Designing a nanobody against a MerR family regulatory protein

The starting design is a 119-residue nanobody that sits against a largely helical surface of its target, a MerR HTH family regulatory protein from Desulfosporosinus. All structures and outcomes here come from computation, not experiment.

Target sequence: MREFDSQVMYTAGDVALLINRSRQTILAWDALSDFWEQEHGVRFTPKPVRDNGQRLYSKTQVREIKKFVDSKKSGIMAKAKREMEEKKKGKMSKENKQNWALDRK

Starting nanobody: EVQLLESGGGLVQPGGSLRLSCAASGRLSSSTDFAWFRQAPGKERELVSEILSSGRTNYADSVKGRFTISRDNSKNTLYLQMNSLKPEDTAVYYCNAWDIVGLILPDYWGQGTLVTVSS

Folding the sequences together gives this model.
Amino acid sequence: MREFDSQVMYTAGDVALLINRSRQTILAWDALSDFWEQEHGVRFTPKPVRDNGQRLYSKTQVREIKKFVDSKKSGIMAKAKREMEEKKKGKMSKENKQNWALDRK
Amino acid sequence: EVQLLESGGGLVQPGGSLRLSCAASGRLSSSTDFAWFRQAPGKERELVSEILSSGRTNYADSVKGRFTISRDNSKNTLYLQMNSLKPEDTAVYYCNAWDIVGLILPDYWGQGTLVTVSS
């Protein structure tokens, strides 16, 4: 348990334990959310505060991540992952751009 | 074991008022946050209001100015005062209590109380 601005804060490792996932999964969701926010102005998981290279989540943000896990929004996430990997390699799929607005669960 | 029991639901005319109560039995930590959710037929459960252990409150835009959340720690009871009720407020209302204690995320839900707003 850590304090930041008079709040108890949770690391990615803490969040992972609380929701029964791996730390790497939490990090991957944050990276994907950063990409999606930059491209489309929205996130899948809340944006953590950074402190000495660690991601810190508030109690409320942990609840949001838990609700995200329970919502099972797999379709749009798979599309986001594909687009992120394609942009990393300097590729952009024409289909990804065309189908963006229609792929919603 | 913690149990939450909602009461105060019923049938009311548009413009009317209701007061929902949620009695908690069992032991809850002082850092517990409380909320009211609702679910209308065919819709997903949505947050209506919350009150954090700090005393801070939040409301869905659709209920701001009409609904008031409060709690009485001495009675271990959560309240939702609902004024100026509209047909779109018709739903089952659920009490929720949740926390993070060590490496555990307690998340308790009541069984719900039906609110029907109809002429």

Residues are numbered sequentially along each chain, not by an antibody scheme. The binder's CDR3 loop makes most of the contacts. Its Trp98 rests on the target's Lys59 and Arg63, its Ile100 on Tyr10, Leu18, Lys59 and Val62, its Leu103 on Leu17, and its Leu105 on Lys66. Binder Asp33 and Asp99 form salt bridges with Lys59, which also shares a backbone hydrogen bond with binder Ser31. Binder Asn96 and Asp107 hold Arg63 by a hydrogen bond and a salt bridge, respectively.

Each round makes mutations in the binder and compares the variant with the parent sequence, the best design so far.

Problem: Is the D99G, I100L variant predicted to be better than, worse than or tied with the parent sequence?

Solution: Worse, so the parent stays. Leu100 touches the same target residues as isoleucine, but Gly99 has no side chain to pair with Lys59. The binder shifts, gaining framework contacts with target Asp70 and Lys72 while its Ser31, Asp33 and Asn96 lose their bonds. The missing charge may have loosened the hold on Lys59.

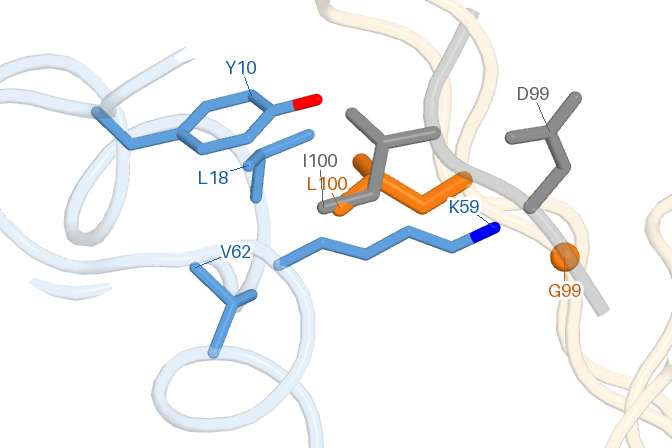
D99G and I100L near target Tyr10, Leu18, Lys59 and Val62, with old side chains gray, new ones orange and target residues blue. Dashes in these pictures mark polar contacts in a single prediction; the text follows the consensus of the predictions, so the two can differ.

Problem: Would W98F with L103R change the predicted binding?

Solution: Yes, it strengthens it, and this variant becomes the parent. Phe98 keeps Lys59 and Arg63 and adds target Val62, so the smaller ring may fit more snugly. Arg103 gives up Leu17 and only grazes Leu18. Binder Glu50 now pairs with Arg63 as Asn96 and Asp107 release it, while binder Arg45 reaches Lys67 and Leu105 reaches Leu18. Neither mutation can be credited alone.

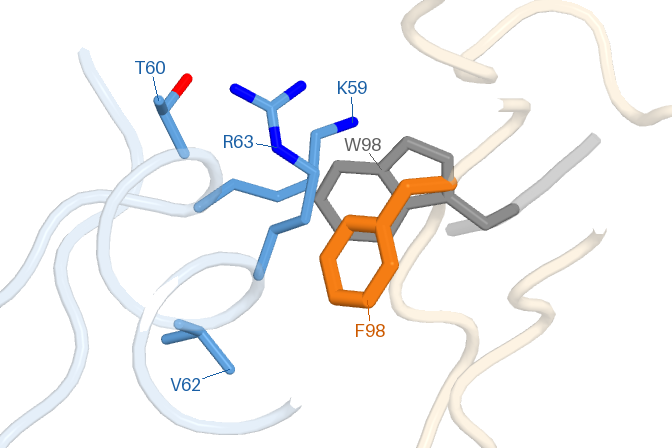
W98F beside target Lys59, Thr60, Val62 and Arg63.

Problem: Do L105V and D107Y raise predicted binding?

Solution: They do, and both carry forward. Val105 keeps target Leu18 but leaves Lys66. Asp107 had paired with Lys66, though close to the like charge of target Asp70. Tyr107 instead lies against Lys66 and hydrogen-bonds to the backbone of Lys67. Relieving that repulsion may be worth more than the salt bridge.

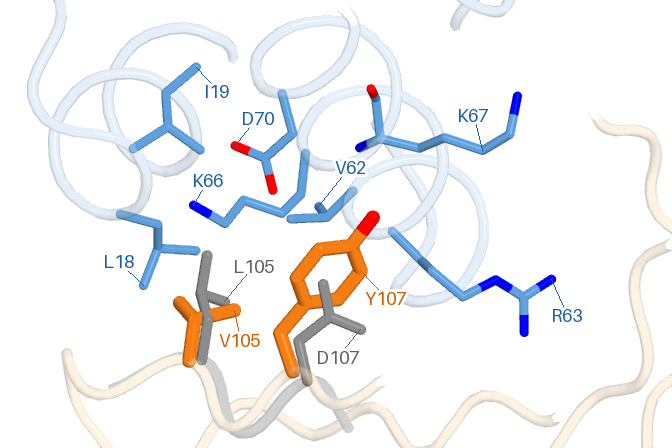
L105V and D107Y near target Leu18, Lys66, Lys67 and Asp70.

Problem: Does the E50R, F98D variant lose or gain predicted affinity?

Solution: It loses a great deal and is dropped. No reliable pose emerges, so only the old contacts can guide us. Arg50 puts a positive charge where glutamate paired with target Arg63, and Asp98 removes the ring that covered Lys59, Val62 and Arg63. Either could be costly.

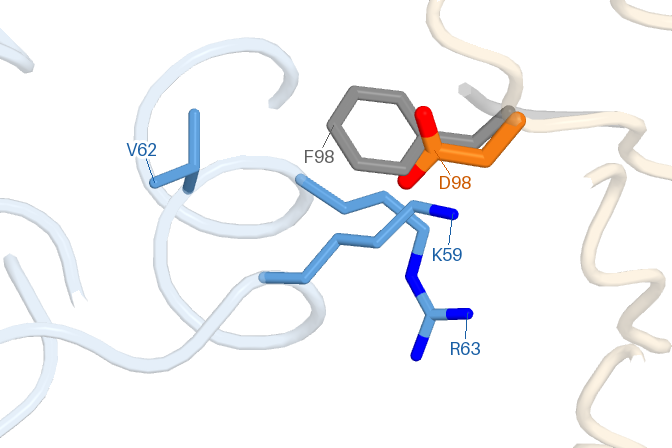
F98D overlaid on the parent's pose, near target Lys59, Val62 and Arg63.

Problem: How would you tag the prediction for F98Y with V105Y: better, worse or tie?

Solution: Far worse, with no trustworthy placement, and the parent stands. Tyr98 adds a hydroxyl to a ring that lay on target Val62 and the carbon stems of Lys59 and Arg63. Tyr105 is much bulkier than the valine against Leu18. Misplaced polarity and crowding are both possible causes.

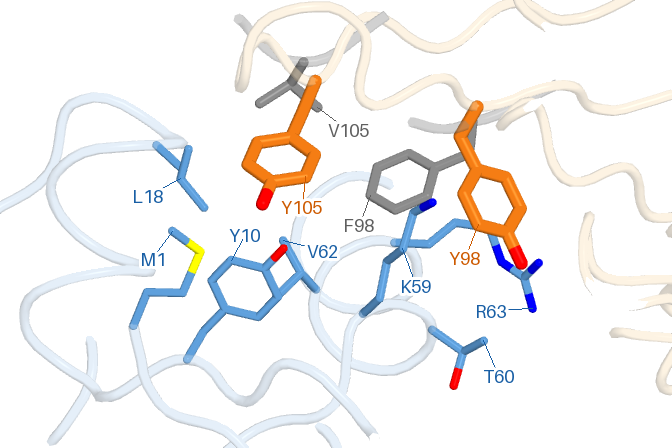
F98Y and V105Y overlaid on the parent's pose, near target Leu18, Lys59, Val62 and Arg63.

Problem: Would F98Y with R103I be expected to bind any differently?

Solution: Yes, much more weakly, so it is set aside. Again the pose is uncertain. Arg103 hardly met target Leu18, whereas Phe98 was central, so suspicion falls on the tyrosine, although Ile103 could affect the loop's shape.

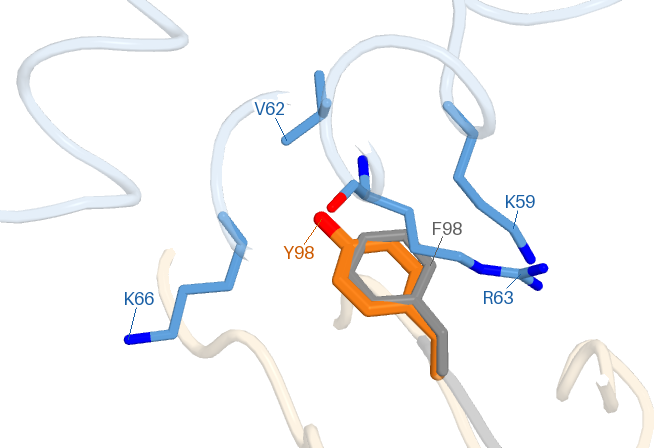
F98Y beside target Lys59, Val62, Arg63 and Lys66.

Problem: Is binding predicted to rise with D33G and F98L?

Solution: No, it falls sharply, and the parent is kept. The model cannot place this variant convincingly. Gly33 removes both packing and a salt bridge at target Lys59. Leu98 remains hydrophobic, but may not cover Lys59, Val62 and Arg63 as a flat ring does.

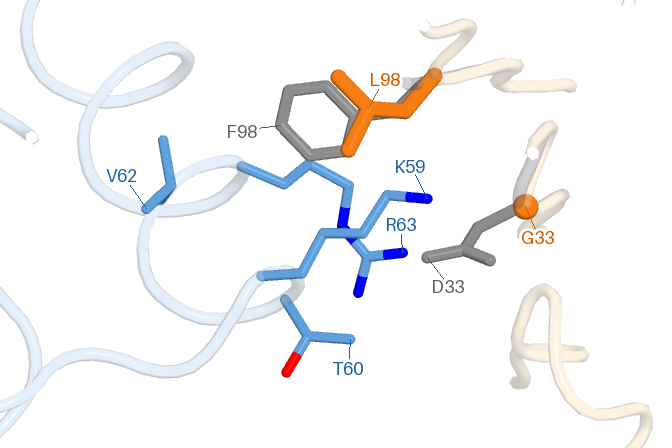
D33G and F98L overlaid on the parent's pose, near target Lys59, Val62 and Arg63.

Problem: Could you tell me whether F98V with Y107R loses or gains predicted affinity?

Solution: It loses heavily and is discarded, having no dependable pose. Valine is probably too short to replace the ring at binder position 98. Arg107 brings positive charge to where tyrosine touched target Lys66 and Lys67, inviting repulsion.

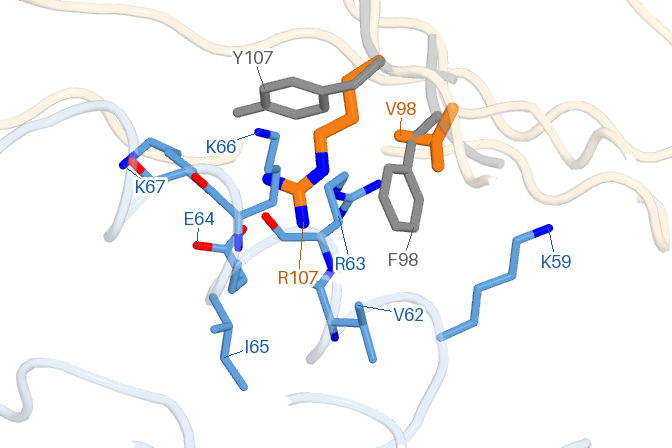
F98V and Y107R overlaid on the parent's pose, near target Lys59, Val62, Arg63, Lys66 and Lys67.

Problem: Better, worse or tie: what is predicted for I100R with Y107E?

Solution: Far worse, with the pose unresolved, so the parent remains. Arg100 puts a charge where isoleucine met the hydrophobic patch of target Tyr10, Leu18 and Val62. Glu107 could pair with Lys66, but may also revive the repulsion from Asp70.

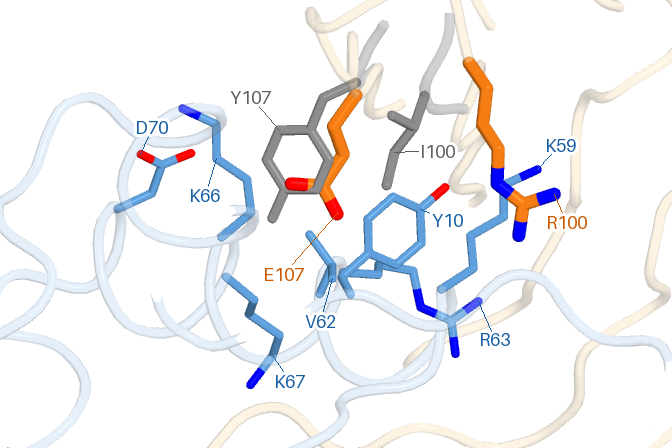
I100R and Y107E overlaid on the parent's pose, near target Tyr10, Val62, Lys66 and Asp70.

Problem: Would E50R and N96R make any difference to modelled binding?

Solution: Yes, it becomes much weaker, and neither is kept. No clear pose is found. Glu50 paired with target Arg63 and Asn96 brushed it, so the mutations swap a salt bridge for two positive charges that probably repel that arginine.

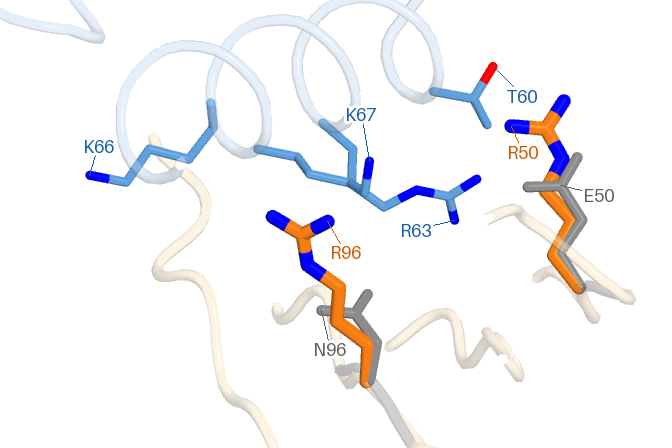
E50R and N96R overlaid on the parent's pose, near target Thr60, Arg63, Lys66 and Lys67.

Problem: Does F98Y with D99S raise predicted binding?

Solution: It doesn't; it lowers it greatly, leaving the parent in place. The variant has no credible pose. Ser99 cannot supply the aspartate's salt bridge to target Lys59, and Tyr98 again alters the ring beside it, so either may be responsible.

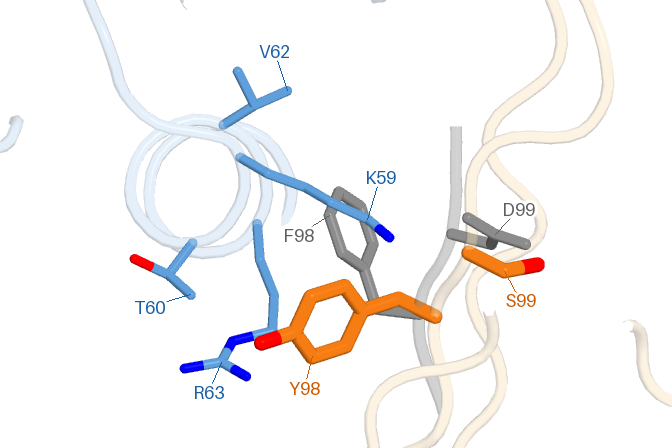
F98Y and D99S overlaid on the parent's pose, near target Lys59, Val62 and Arg63.

Problem: Is affinity expected to be lost or gained with D33R and E50M?

Solution: Much is lost, and the variant, which cannot be placed reliably, is dropped. Arg33 reverses the charge facing target Lys59, while Met50 removes the charge facing Arg63. This basic helix seems to need its acidic partners.

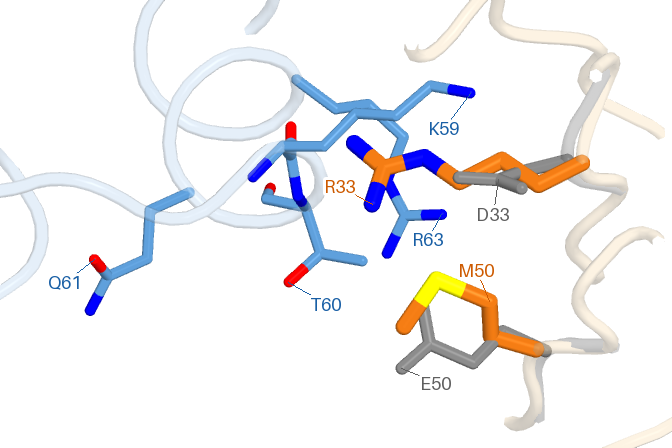
D33R and E50M overlaid on the parent's pose, near target Lys59, Thr60 and Arg63.

Problem: Does S31D with R103Y come out better, worse or tied in the prediction?

Solution: Far worse, so the parent holds. Asp31 keeps the backbone hydrogen bond to target Lys59, and Tyr103 rests on Leu17 where arginine only skimmed Leu18. These contacts do not explain the decline.

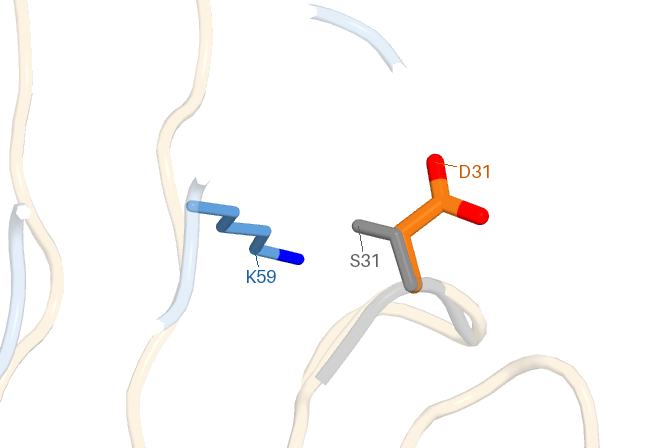
S31D beside target Lys59.

Problem: Would L52I with I100F bind differently in the model?

Solution: Yes, far more weakly, with no convincing pose, and it goes no further. Binder Leu52 made only slight contact with target Thr60, while Ile100 sat among Tyr10, Leu18 and Val62. Phenylalanine is hydrophobic too, but its shape may not suit that patch.

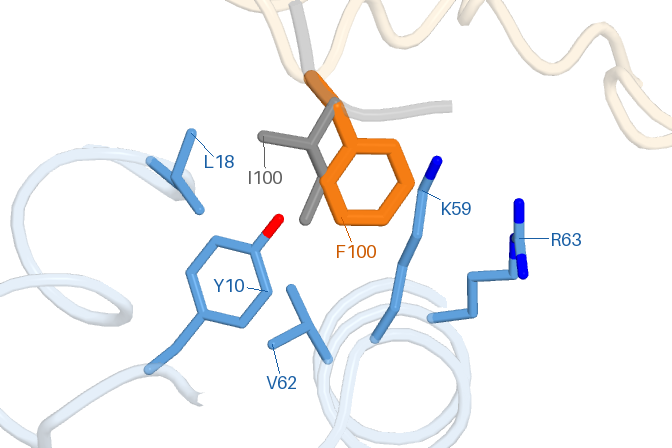
I100F beside target Tyr10, Leu18, Lys59 and Val62.

Problem: Do E50D and Y107M increase predicted binding?

Solution: They do, giving a new parent. The shorter Asp50 keeps the salt bridge to target Arg63 and now also packs against it, although binder Phe37 loses touch with that arginine. Met107 stays on Lys66 without tyrosine's hydrogen bond to Lys67. A closer fit at Arg63 or methionine's flexibility could explain the gain.

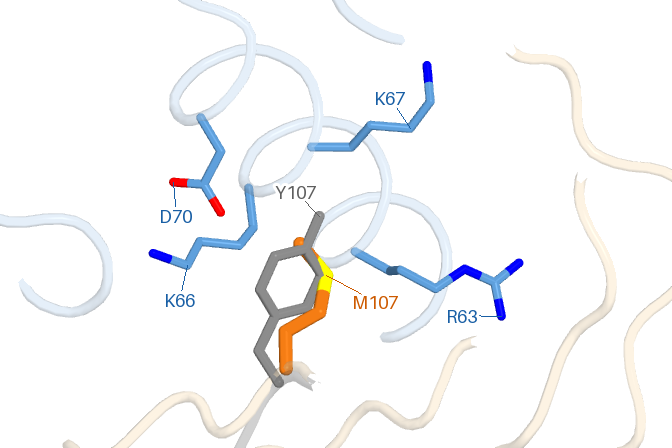
Y107M beside target Arg63, Lys66, Lys67 and Asp70.

Problem: Can you tell whether R56L with M107F loses or gains predicted affinity?

Solution: It loses a lot, and the parent is retained. Leu56 gives up arginine's faint contact with target Gln7, while Phe107 touches both Lys66 and Lys67. The binder shifts, and its Arg45 and Ile100 stop packing on Lys67 and Lys59, respectively. Tyrosine was tolerated at 107, so ring size alone is an unlikely cause.

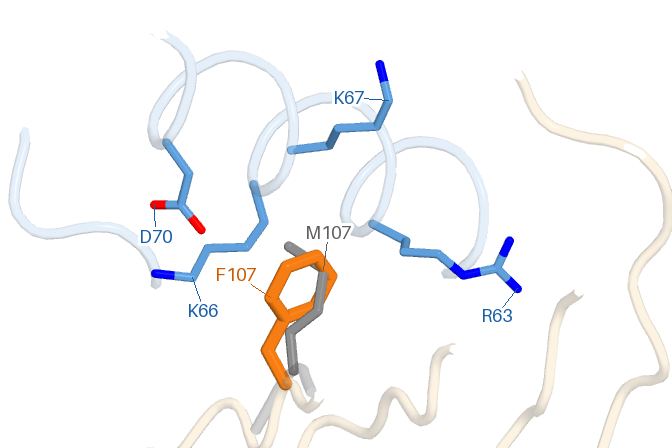
M107F beside target Arg63, Lys66, Lys67 and Asp70.

Problem: Which tag fits the prediction for D33V with F98Y: better, worse or tie?

Solution: Worse by a wide margin, with no settled pose, so it is not adopted. Val33 cannot form the salt bridge to target Lys59, and Tyr98 changes a ring that by now also reaches Lys66. Tyrosine here has fared poorly with every partner, which suggests an unwelcome hydroxyl without proving it.

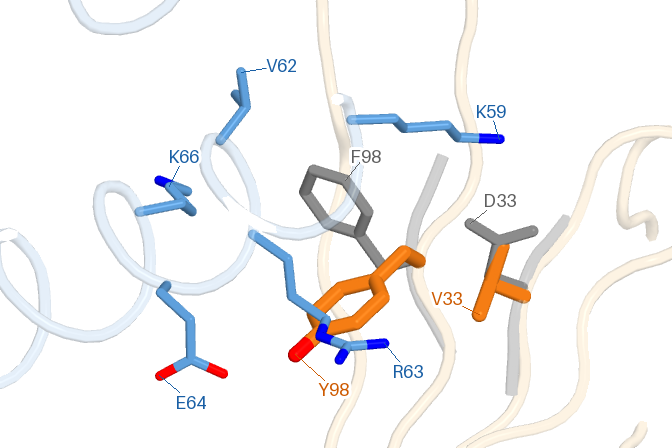
D33V and F98Y overlaid on the parent's pose, near target Lys59, Val62, Arg63 and Lys66.

Problem: Would D99E with I100V alter the predicted binding?

Solution: Yes, it weakens greatly, and the parent stays. The pose is again in doubt. Glu99 keeps the charge that paired with target Lys59 but is longer, and Val100 has one carbon fewer to offer Tyr10, Leu18, Lys59 and Val62. Exact reach appears to matter in this part of the loop.

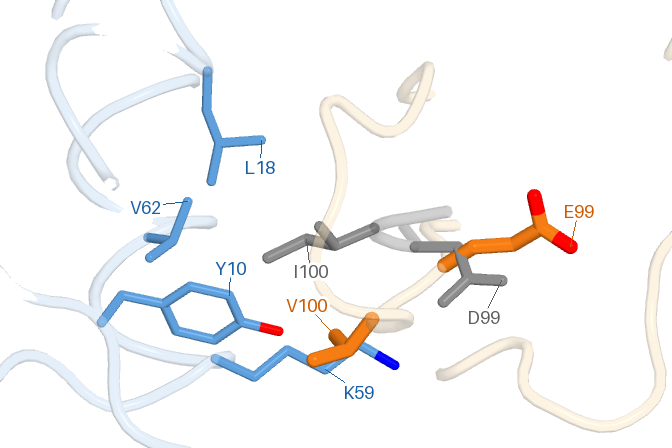
D99E and I100V overlaid on the parent's pose, near target Tyr10, Leu18, Lys59 and Val62.

The best design overall carries E50D, W98F, L103R, L105V and D107M relative to the start. It is predicted to bind far better than the starting design, and its modelled interface is moderately confident.

Final nanobody: EVQLLESGGGLVQPGGSLRLSCAASGRLSSSTDFAWFRQAPGKERELVSDILSSGRTNYADSVKGRFTISRDNSKNTLYLQMNSLKPEDTAVYYCNAFDIVGRIVPMYWGQGTLVTVSS

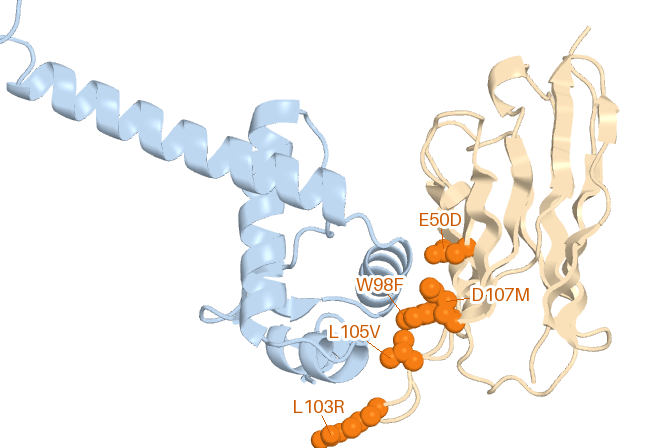
The whole final complex, with the target pale blue, the binder pale orange and side chains that differ from the start as orange spheres.

The predictions favor a binder that meets this target's basic helix with well-placed acids: Asp33 and Asp99 for target Lys59, and an acid at 50, aspartate in the best design, for Arg63. They favor a hydrophobic center, with Phe98 across Lys59, Val62, Arg63 and Lys66, Ile100 against Tyr10, Leu18 and Val62, and a compact Val105 on Leu18. At 107 they favor an uncharged side chain on Lys66, such as methionine or tyrosine, though the variant with phenylalanine did poorly. The framework completes the interface, with binder Phe37, Arg45 and Trp109 on target Lys67 and Glu44 paired with Lys73.

The predictions argue against removing those acids, facing Lys59 or Arg63 with positive charge, putting a charge at 107, or replacing Phe98 or Ile100, even with close relatives. Because the mutations always came in pairs, each of these preferences is an inference from the overall pattern.